The target is a MarR family DNA-binding transcriptional regulator from Paenibacillus.

Target sequence: MTSSYAERFQKAITTTNRKIGAMVSHSLNGLTGPQCYLLKLIADEKRATASILADQMEVKPSAITVMLDRLVQNGFVSRMPDANDRRVTLLQLTDKGTEALAKMRTNYTSVLDQLLQQLGENEIERFVQSFEYIAAAAVKLNDHISQNPYKG

Starting 64-residue minibinder: ETIFDGMTPEEAREFLRLVDAVFRLFAAQNLPAILYDDDDPPVRRILRLLVRYEAEGEEFLERQ

Here is the predicted structure of the unmutated complex.
Amino acid sequence: MTSSYAERFQKAITTTNRKIGAMVSHSLNGLTGPQCYLLKLIADEKRATASILADQMEVKPSAITVMLDRLVQNGFVSRMPDANDRRVTLLQLTDKGTEALAKMRTNYTSVLDQLLQQLGENEIERFVQSFEYIAAAAVKLNDHISQNPYKG
Amino acid sequence: ETIFDGMTPEEAREFLRLVDAVFRLFAAQNLPAILYDDDDPPVRRILRLLVRYEAEGEEFLERQ
């Protein structure tokens, strides 16, 4: 295995990852990247509040509230009082917010599917299996290096 | 007190454009960890830091 193959592989992986990222980034519906990530955090949190998000981000609640106000204003997030404690304001994604997050996930999968379809039907399976084998080998090699700190 | 203290509004807007650009570039390289609850603490910490910068910057700009 010469440097020619390693260089070709490294270049192909780098190019592929950059272009996938670029294609997915174009589908953010006018949201900034941080706003999209905040939607994910709200969706993942069982009882999302401004205080919980502020603690996670290590900022004042007032800073998160400004960002949340914009998401509410644009129709991605809604606020509602907690039925059991009216002092608590819960955050939820609207249908629009849920669809935006789902689109990011399906766009990623769709881009991958379209790229794989450039291969012949039988070649997709072989490619994916070969790449999975390399991924497993990379994990194994990394574990070996971590267990032998004195080896350069 | 935030890193925006002392900036003009134009400087803060330029920094926020950079934050968004950095997030998009970083997210492109780490999409599975971002989209599907992959526990990678360094990646998660960076994403949260970028959200923190946007939140603080937006609040700063509202006060101007």
């Amino acid at each position: 295995m010469t440097s020619s193959y390693a260089e070709r592989f490294q270049k192909a992986i780098t190019t592929t990852n950059r272009k996938i990222g670029a294609m997915v980034s174009h589908s953010l519906n006018g949201l900034t990247g941080p706003q999209c990530y905040l939607l994910k955090l709200i969706a993942d949190e069982k009882r999302a509040t401004a205080s919980i998000l502020a603690d996670q981000m290590e900022v004042k609640p007032s800073a998160i509230t400004v960002m949340l106000d914009r998401l509410v204003q644009n129709g991605f997030v809604s606020r509602m009082p907690d039925a059991n404690d009216r002092r608590v304001t819960l955050l939820q994604l609207t249908d629009k917010g849920t669809e935006a997050l789902a689109k990011m996930r399906t766009n990623y999968t769709s881009v991958l599917d379209q790229l794989l379809q450039q291969l012949g039907e039988n070649e997709i399976e072989r490619f994916v299996q070969s790449f999975e084998y390399i991924a497993a080998a990379a994990v194994k090699l990394n574990d070996h290096i971590s267990q032998n700190p004195y080896k350069g | 007190e935030t890193i925006f203290d002392g900036m003009t509004p134009e400087e803060a807007r330029e920094f926020l454009r950079l934050v968004d650009a950095v997030f998009r570039l970083f997210a492109a390289q780490n999409l599975p960890a971002i989209l599907y609850d992959d526990d990678d603490p360094p990646v998660r910490r960076i994403l949260r830091l970028l959200v923190r910068y946007e939140a603080e910057g937006e609040e700063f700009l509202e006060r101007q």

Every structure and every verdict on binding here came from a computed prediction, and nothing was measured.

## Variant 1: R24E/Q29F

In the R24E/Q29F variant, predicted recognition of the target was better than at the start. On binder helix 1, Gln29 had only grazed target Asn17, whereas Phe29 rested against it, plausibly burying more surface. Position 24 stayed peripheral, and binder Asp20 lost its hydrogen bond to the backbone of target Gly33. Neither substitution was tested alone, and this became the current lead.

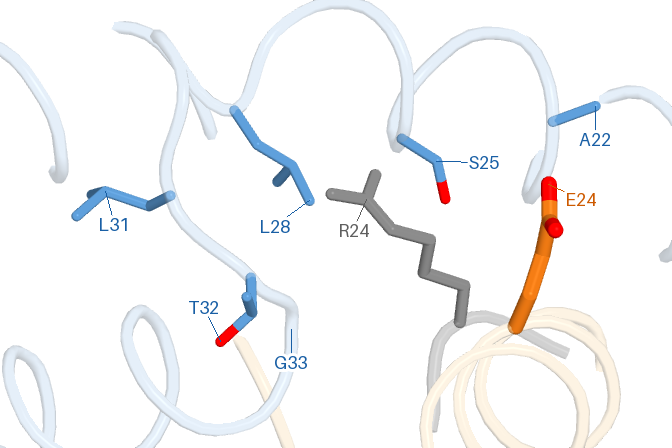
R24E, with the old side chain gray, the new one orange and target residues, including Ala22 and Ser25, blue. The close-ups each come from a single predicted structure, whose polar contacts are dashed; the text goes by what most predictions agree on, which may be fewer bonds.

## Variant 2: F29L/L47Y

Relative to the current lead, F29L/L47Y weakened the modelled association. The smaller Leu29 hardly reached target Asn17, while Tyr47 on helix 2 met target Tyr37 as leucine had. Binder Leu35 and Ala55 also lost contacts, so looser packing may explain the drop.

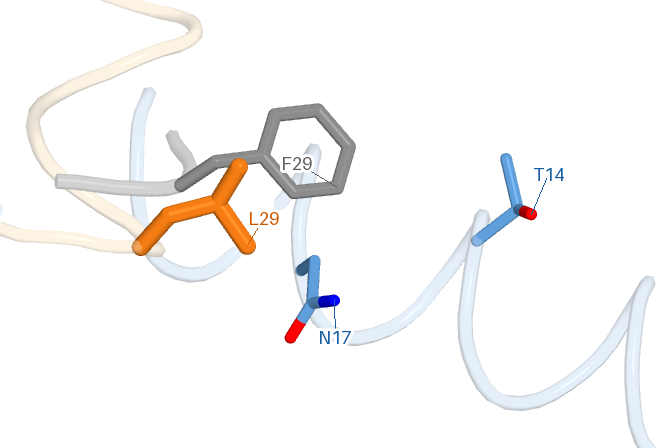
F29L beside target Thr14 and Asn17.

## Variant 3: L31D/D37G

The binder with L31D/D37G was predicted to underperform the current lead by a wide margin. Binder Leu31 had nestled among target Ile20, Val24 and Tyr108, a hydrophobic patch ill suited to a carboxylate, and Asp31 found no stable contact. Gly37 removed the binder loop's salt bridge to target Lys40, and the pose moved.

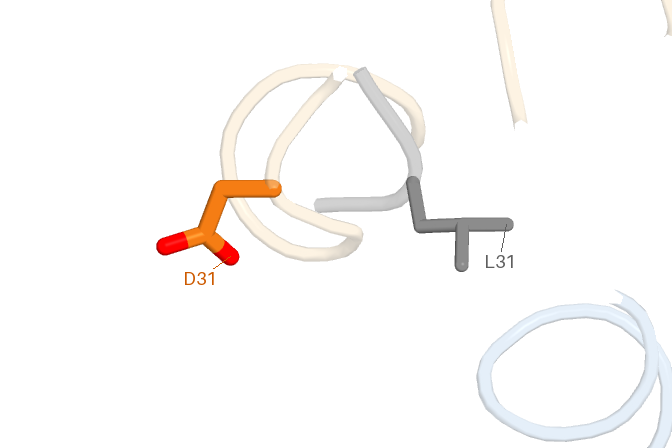
L31D, with the old binder laid onto the new pose.

## Variant 4: L31I/E62A

Applied to the current lead, L31I/E62A was predicted to be roughly neutral, and it was not kept. Ile31 held target Tyr108 but lost Ile20 and Val24. Ala62 gave up contact with target Val66 and a salt bridge to Arg70. The contacts do not explain why these losses were tolerated.

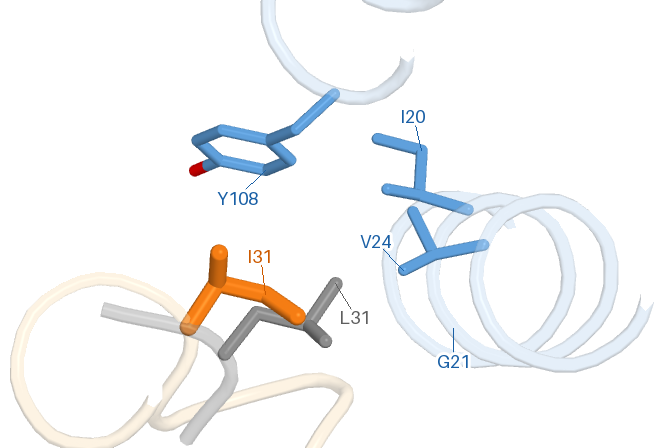
L31I among target Ile20, Val24 and Tyr108.

## Variant 5: P32E/L50F

With P32E/L50F, predicted binding went up. Glu32 touched target Tyr108 less than proline had, and Phe50, like leucine, only skimmed target Pro34. The benefit may have been indirect: binder Asp38 gained a salt bridge to target Lys40 plus packing and a hydrogen bond with Tyr37, while binder Asp37 escaped the like charge of target Asp44. Both substitutions joined the current lead.

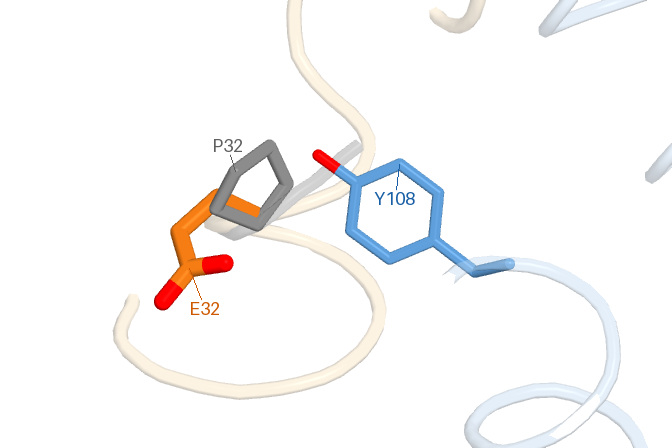
P32E next to target Tyr108.

## Variant 6: L31I/R44E

The model estimated that L31I/R44E diminished binding. Ile31 again lost target Val24, while position 44 on helix 2 merely brushed target Tyr37 with either charge. Binder Asp38 let go of that tyrosine and Asp37 again approached target Asp44, suggesting a less favorable loop arrangement.

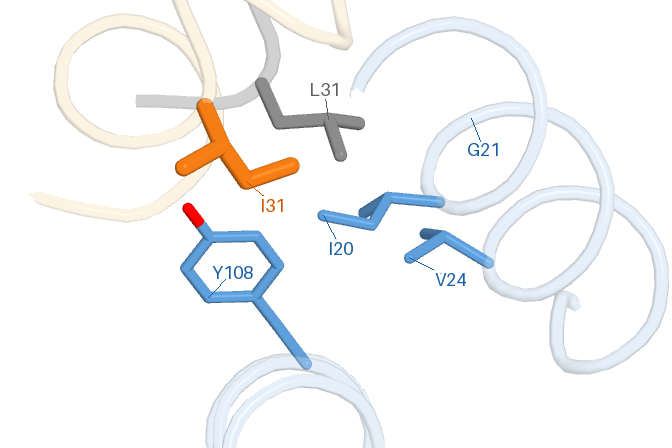
L31I with target Ile20, Gly21, Val24 and Tyr108.

## Variant 7: F23S/A55W

In the F23S/A55W variant, computed recognition was poorer. Binder Phe23 had covered target Gly33 and Pro34, whereas serine met Thr32 and hydrogen bonded to Gly33. Trp55 kept alanine's contact with target Ala63 but exchanged Met67 for Ser62. The binder shifted, perhaps to accommodate the bulky indole.

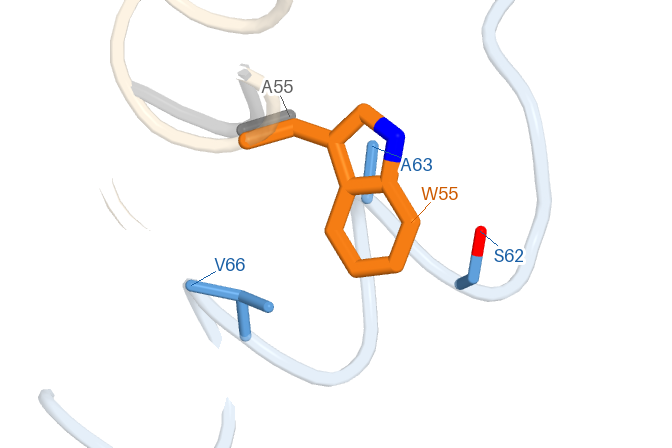
A55W near target Ser62, Ala63 and Val66, with the old binder laid onto the new pose.

## Variant 8: Y36A/D38E

Relative to the current lead, Y36A/D38E greatly weakened the predicted association. Binder Tyr36 had lain against target Arg105 and Tyr108 and hydrogen bonded with Lys40 and the Arg105 backbone, while alanine only grazed Lys40. Glu38 preserved aspartate's charge but neither of its target partners, Tyr37 and Lys40. Together the changes apparently released the loop.

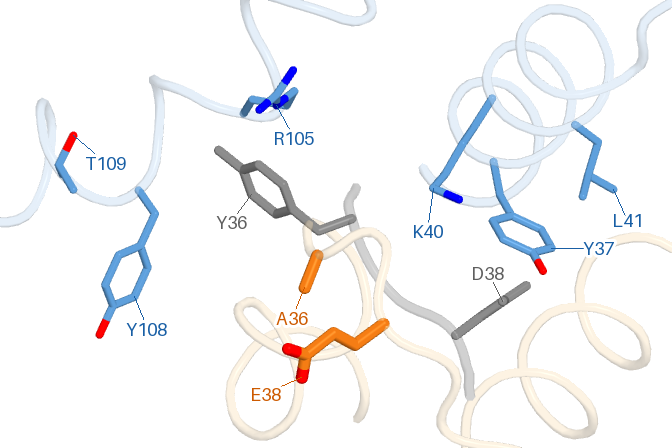
Y36A/D38E with target Tyr37, Lys40, Arg105 and Tyr108.

## Variant 9: R44K/R63I

The binder with R44K/R63I fell far behind the current lead in the prediction and could not be placed reliably. Binder Arg44 had scarcely touched target Tyr37, and Arg63 had no lasting target contact, so the contacts leave this unexplained.

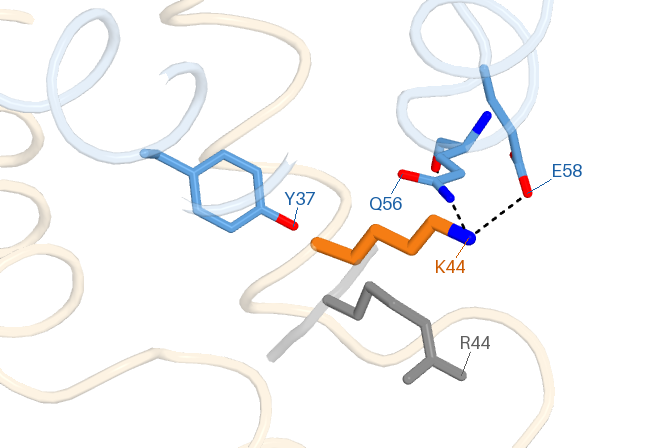
R44K with target Tyr37, Gln56 and Glu58.

## Variant 10: D38S/F60W

D38S/F60W was predicted to be strongly detrimental. The short, neutral Ser38 lost aspartate's interactions with target Tyr37 and Lys40, while binder position 60 made no steady contact with either ring. The loop change is the more visible suspect, though Trp60 cannot be cleared.

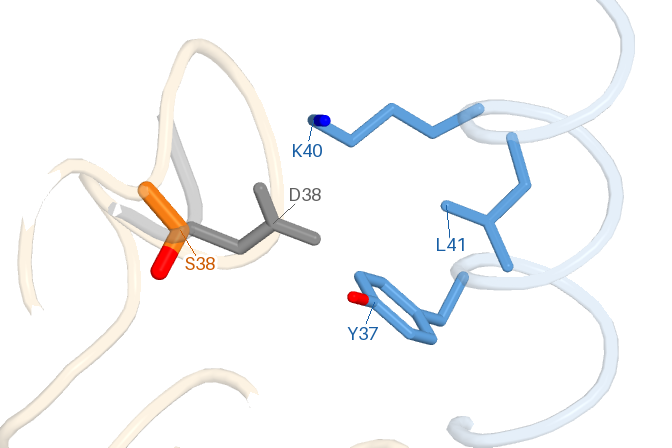
D38S near target Tyr37, Lys40 and Leu41.

## Variant 11: I34V/R48G

With I34V/R48G, expected binding went down. Binder Arg48 had stretched along target Gln56, Met57 and Glu58, forming a salt bridge with the last. Glycine surrendered nearly all of this and may also have destabilized helix 2. The shorter Val34 loosened contact with target Tyr37.

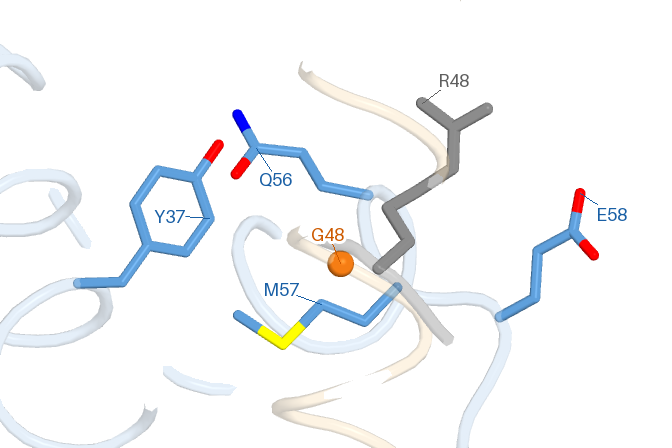
R48G beside target Gln56, Met57 and Glu58.

## Variant 12: F23T/A55Y

The model estimated that F23T/A55Y sharply diminished binding, and no trustworthy pose emerged. Threonine removed the ring that covered target Gly33 and Pro34, and tyrosine may have been too large where alanine had fitted against target Ala63 and Met67.

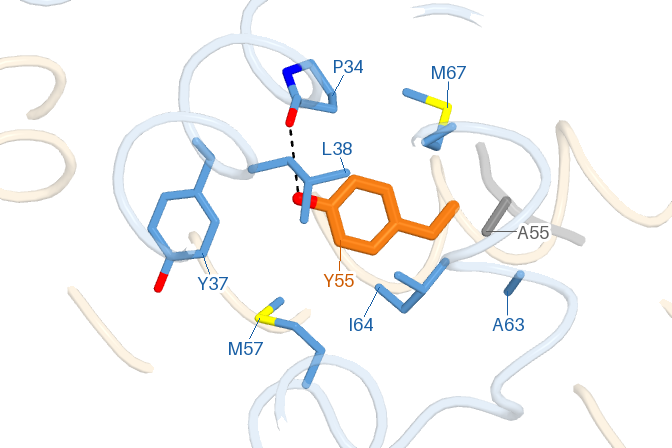
A55Y with target residues including Ala63, Ile64 and Met67.

## Variant 13: L47E/E54H

In the L47E/E54H variant, predicted recognition was far poorer, with no dependable placement. Binder Leu47 had leaned on target Tyr37, and binder Glu54 had hydrogen bonded to target Thr32 while contacting Pro34 and Met67. Charging a hydrophobic contact or disturbing that hydrogen bond could each have hurt.

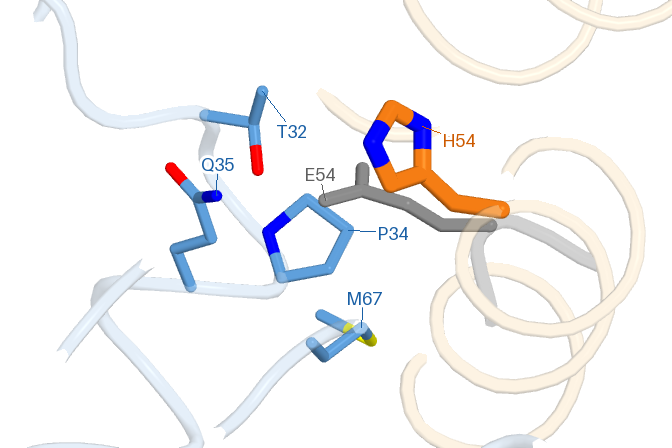
E54H near target Thr32, Pro34 and Met67, with the variant laid onto the earlier pose.

## Variant 14: F23W/F50L

Relative to the current lead, F23W/F50L weakened the computed association. Trp23 kept target Gly33 and Pro34 and added Tyr37, while the restored Leu50 stayed marginal to Pro34. Neither local change explains the decline, although binder Ala28, Asp38 and Arg48 lost some packing.

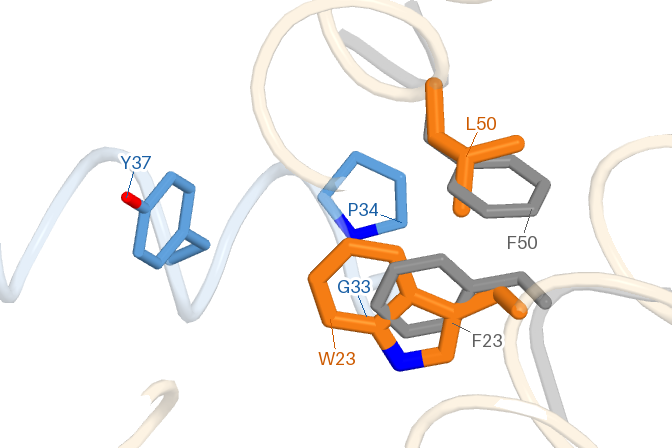
F23W/F50L around target Gly33, Pro34 and Tyr37.

## Variant 15: L31I/D38S

The binder with L31I/D38S was expected to underperform the current lead. Ile31 lost target Val24 and Tyr108, and Ser38 lost target Tyr37 and Lys40. The binder settled differently, and new contacts from its Asn30 and Tyr36 apparently did not compensate.

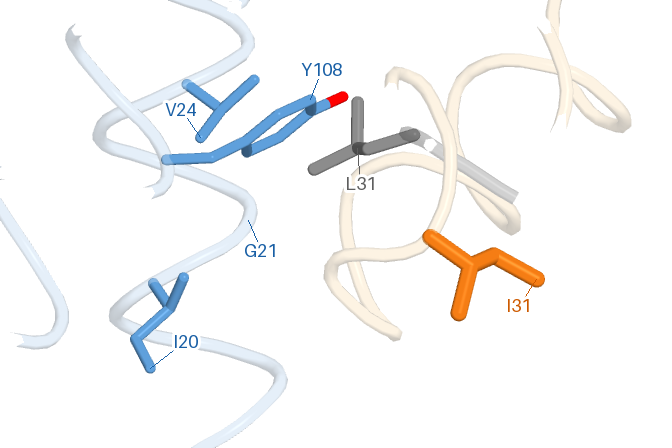
L31I alongside target Ile20, Val24 and Tyr108.

## Variant 16: E24R/I34V

E24R/I34V was predicted to be beneficial. Glu24 had no steady contact, but the restored arginine hydrogen bonded to the backbone of target Leu31. Binder Asp20 regained its bond to target Gly33, and binder Phe23 reached target Tyr37. These gains seemingly outweighed looser contact of binder Val34 and Asp38 with that tyrosine and the loss of Asp38's salt bridge. This became the current lead.

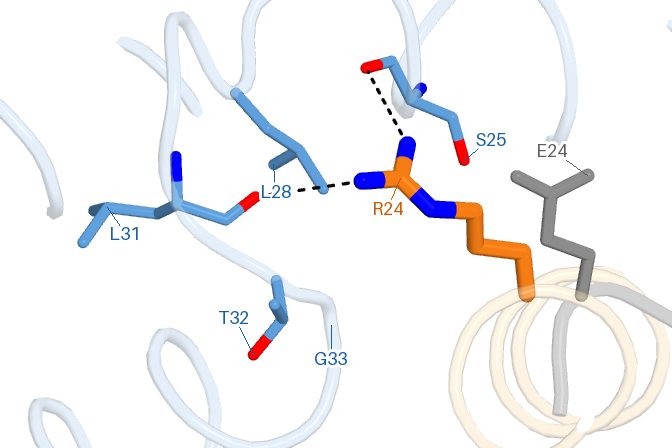
E24R near target Ser25, Leu28, Leu31 and Thr32.

## Variant 17: F23T/R48W

The model estimated that F23T/R48W diminished binding. Thr23 kept target Gly33 and Pro34 but no longer reached Tyr37, while Trp48 met target Gln56 and Met57 just as arginine had. Binder Phe29 and Leu31 also lost contacts, suggesting that helix 1 sat less snugly.

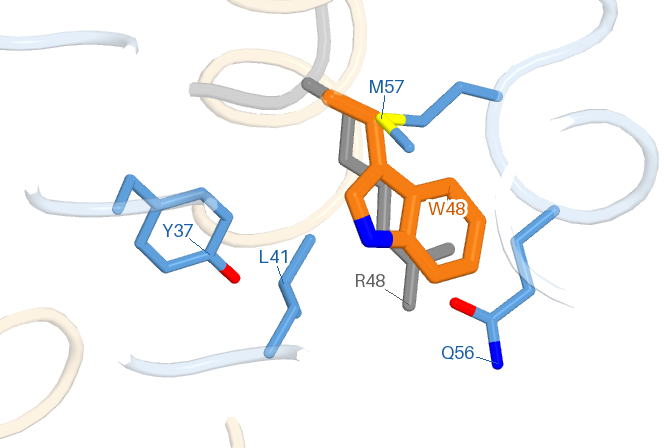
R48W with target Tyr37, Gln56 and Met57.

## What the predictions favor

Variant 16 was the best overall, with far better predicted binding than the start. It carried Q29F/P32E/I34V/L50F, position 24 having returned to arginine.

Final sequence: ETIFDGMTPEEAREFLRLVDAVFRLFAAFNLEAVLYDDDDPPVRRILRLFVRYEAEGEEFLERQ

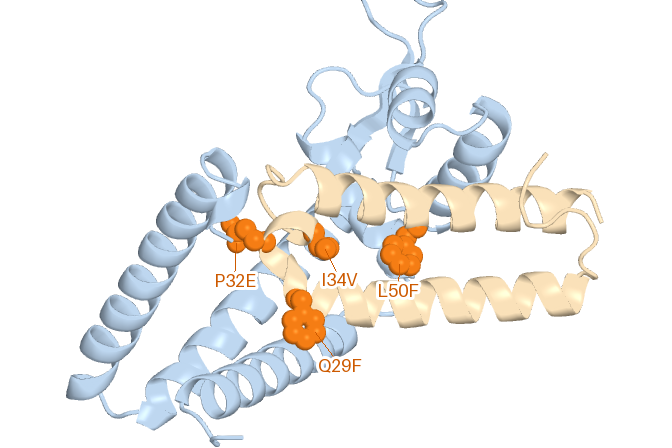
The final complex, with the target pale blue, the binder pale orange and side chains that differ from the start as orange spheres.

Substitutions always came in pairs, so single-position preferences are inferences. On binder helix 1, the predictions favor Phe23 over target Gly33, Pro34 and Tyr37, an aromatic ring at 29 against target Asn17, and leucines at 31 and 35 around target Tyr108. Binder Asp20 and Arg24 add hydrogen bonds to the target backbone. In the loop, the predictions favor keeping Tyr36 and Asp38, although the latter's salt bridge was dispensable.

On helix 2, they favor hydrophobic Leu47, a long Arg48, Glu54 bonded to target Thr32, and a small Ala55 against target Ala63 and Met67. Binder Val51 and the salt bridge from binder Glu58 to target Arg70 also line the interface but were never varied. Designs fared worse when they included a negative charge at binder position 31 or 47, a bulky ring at 55, a replacement for Phe23, or smaller side chains in the loop.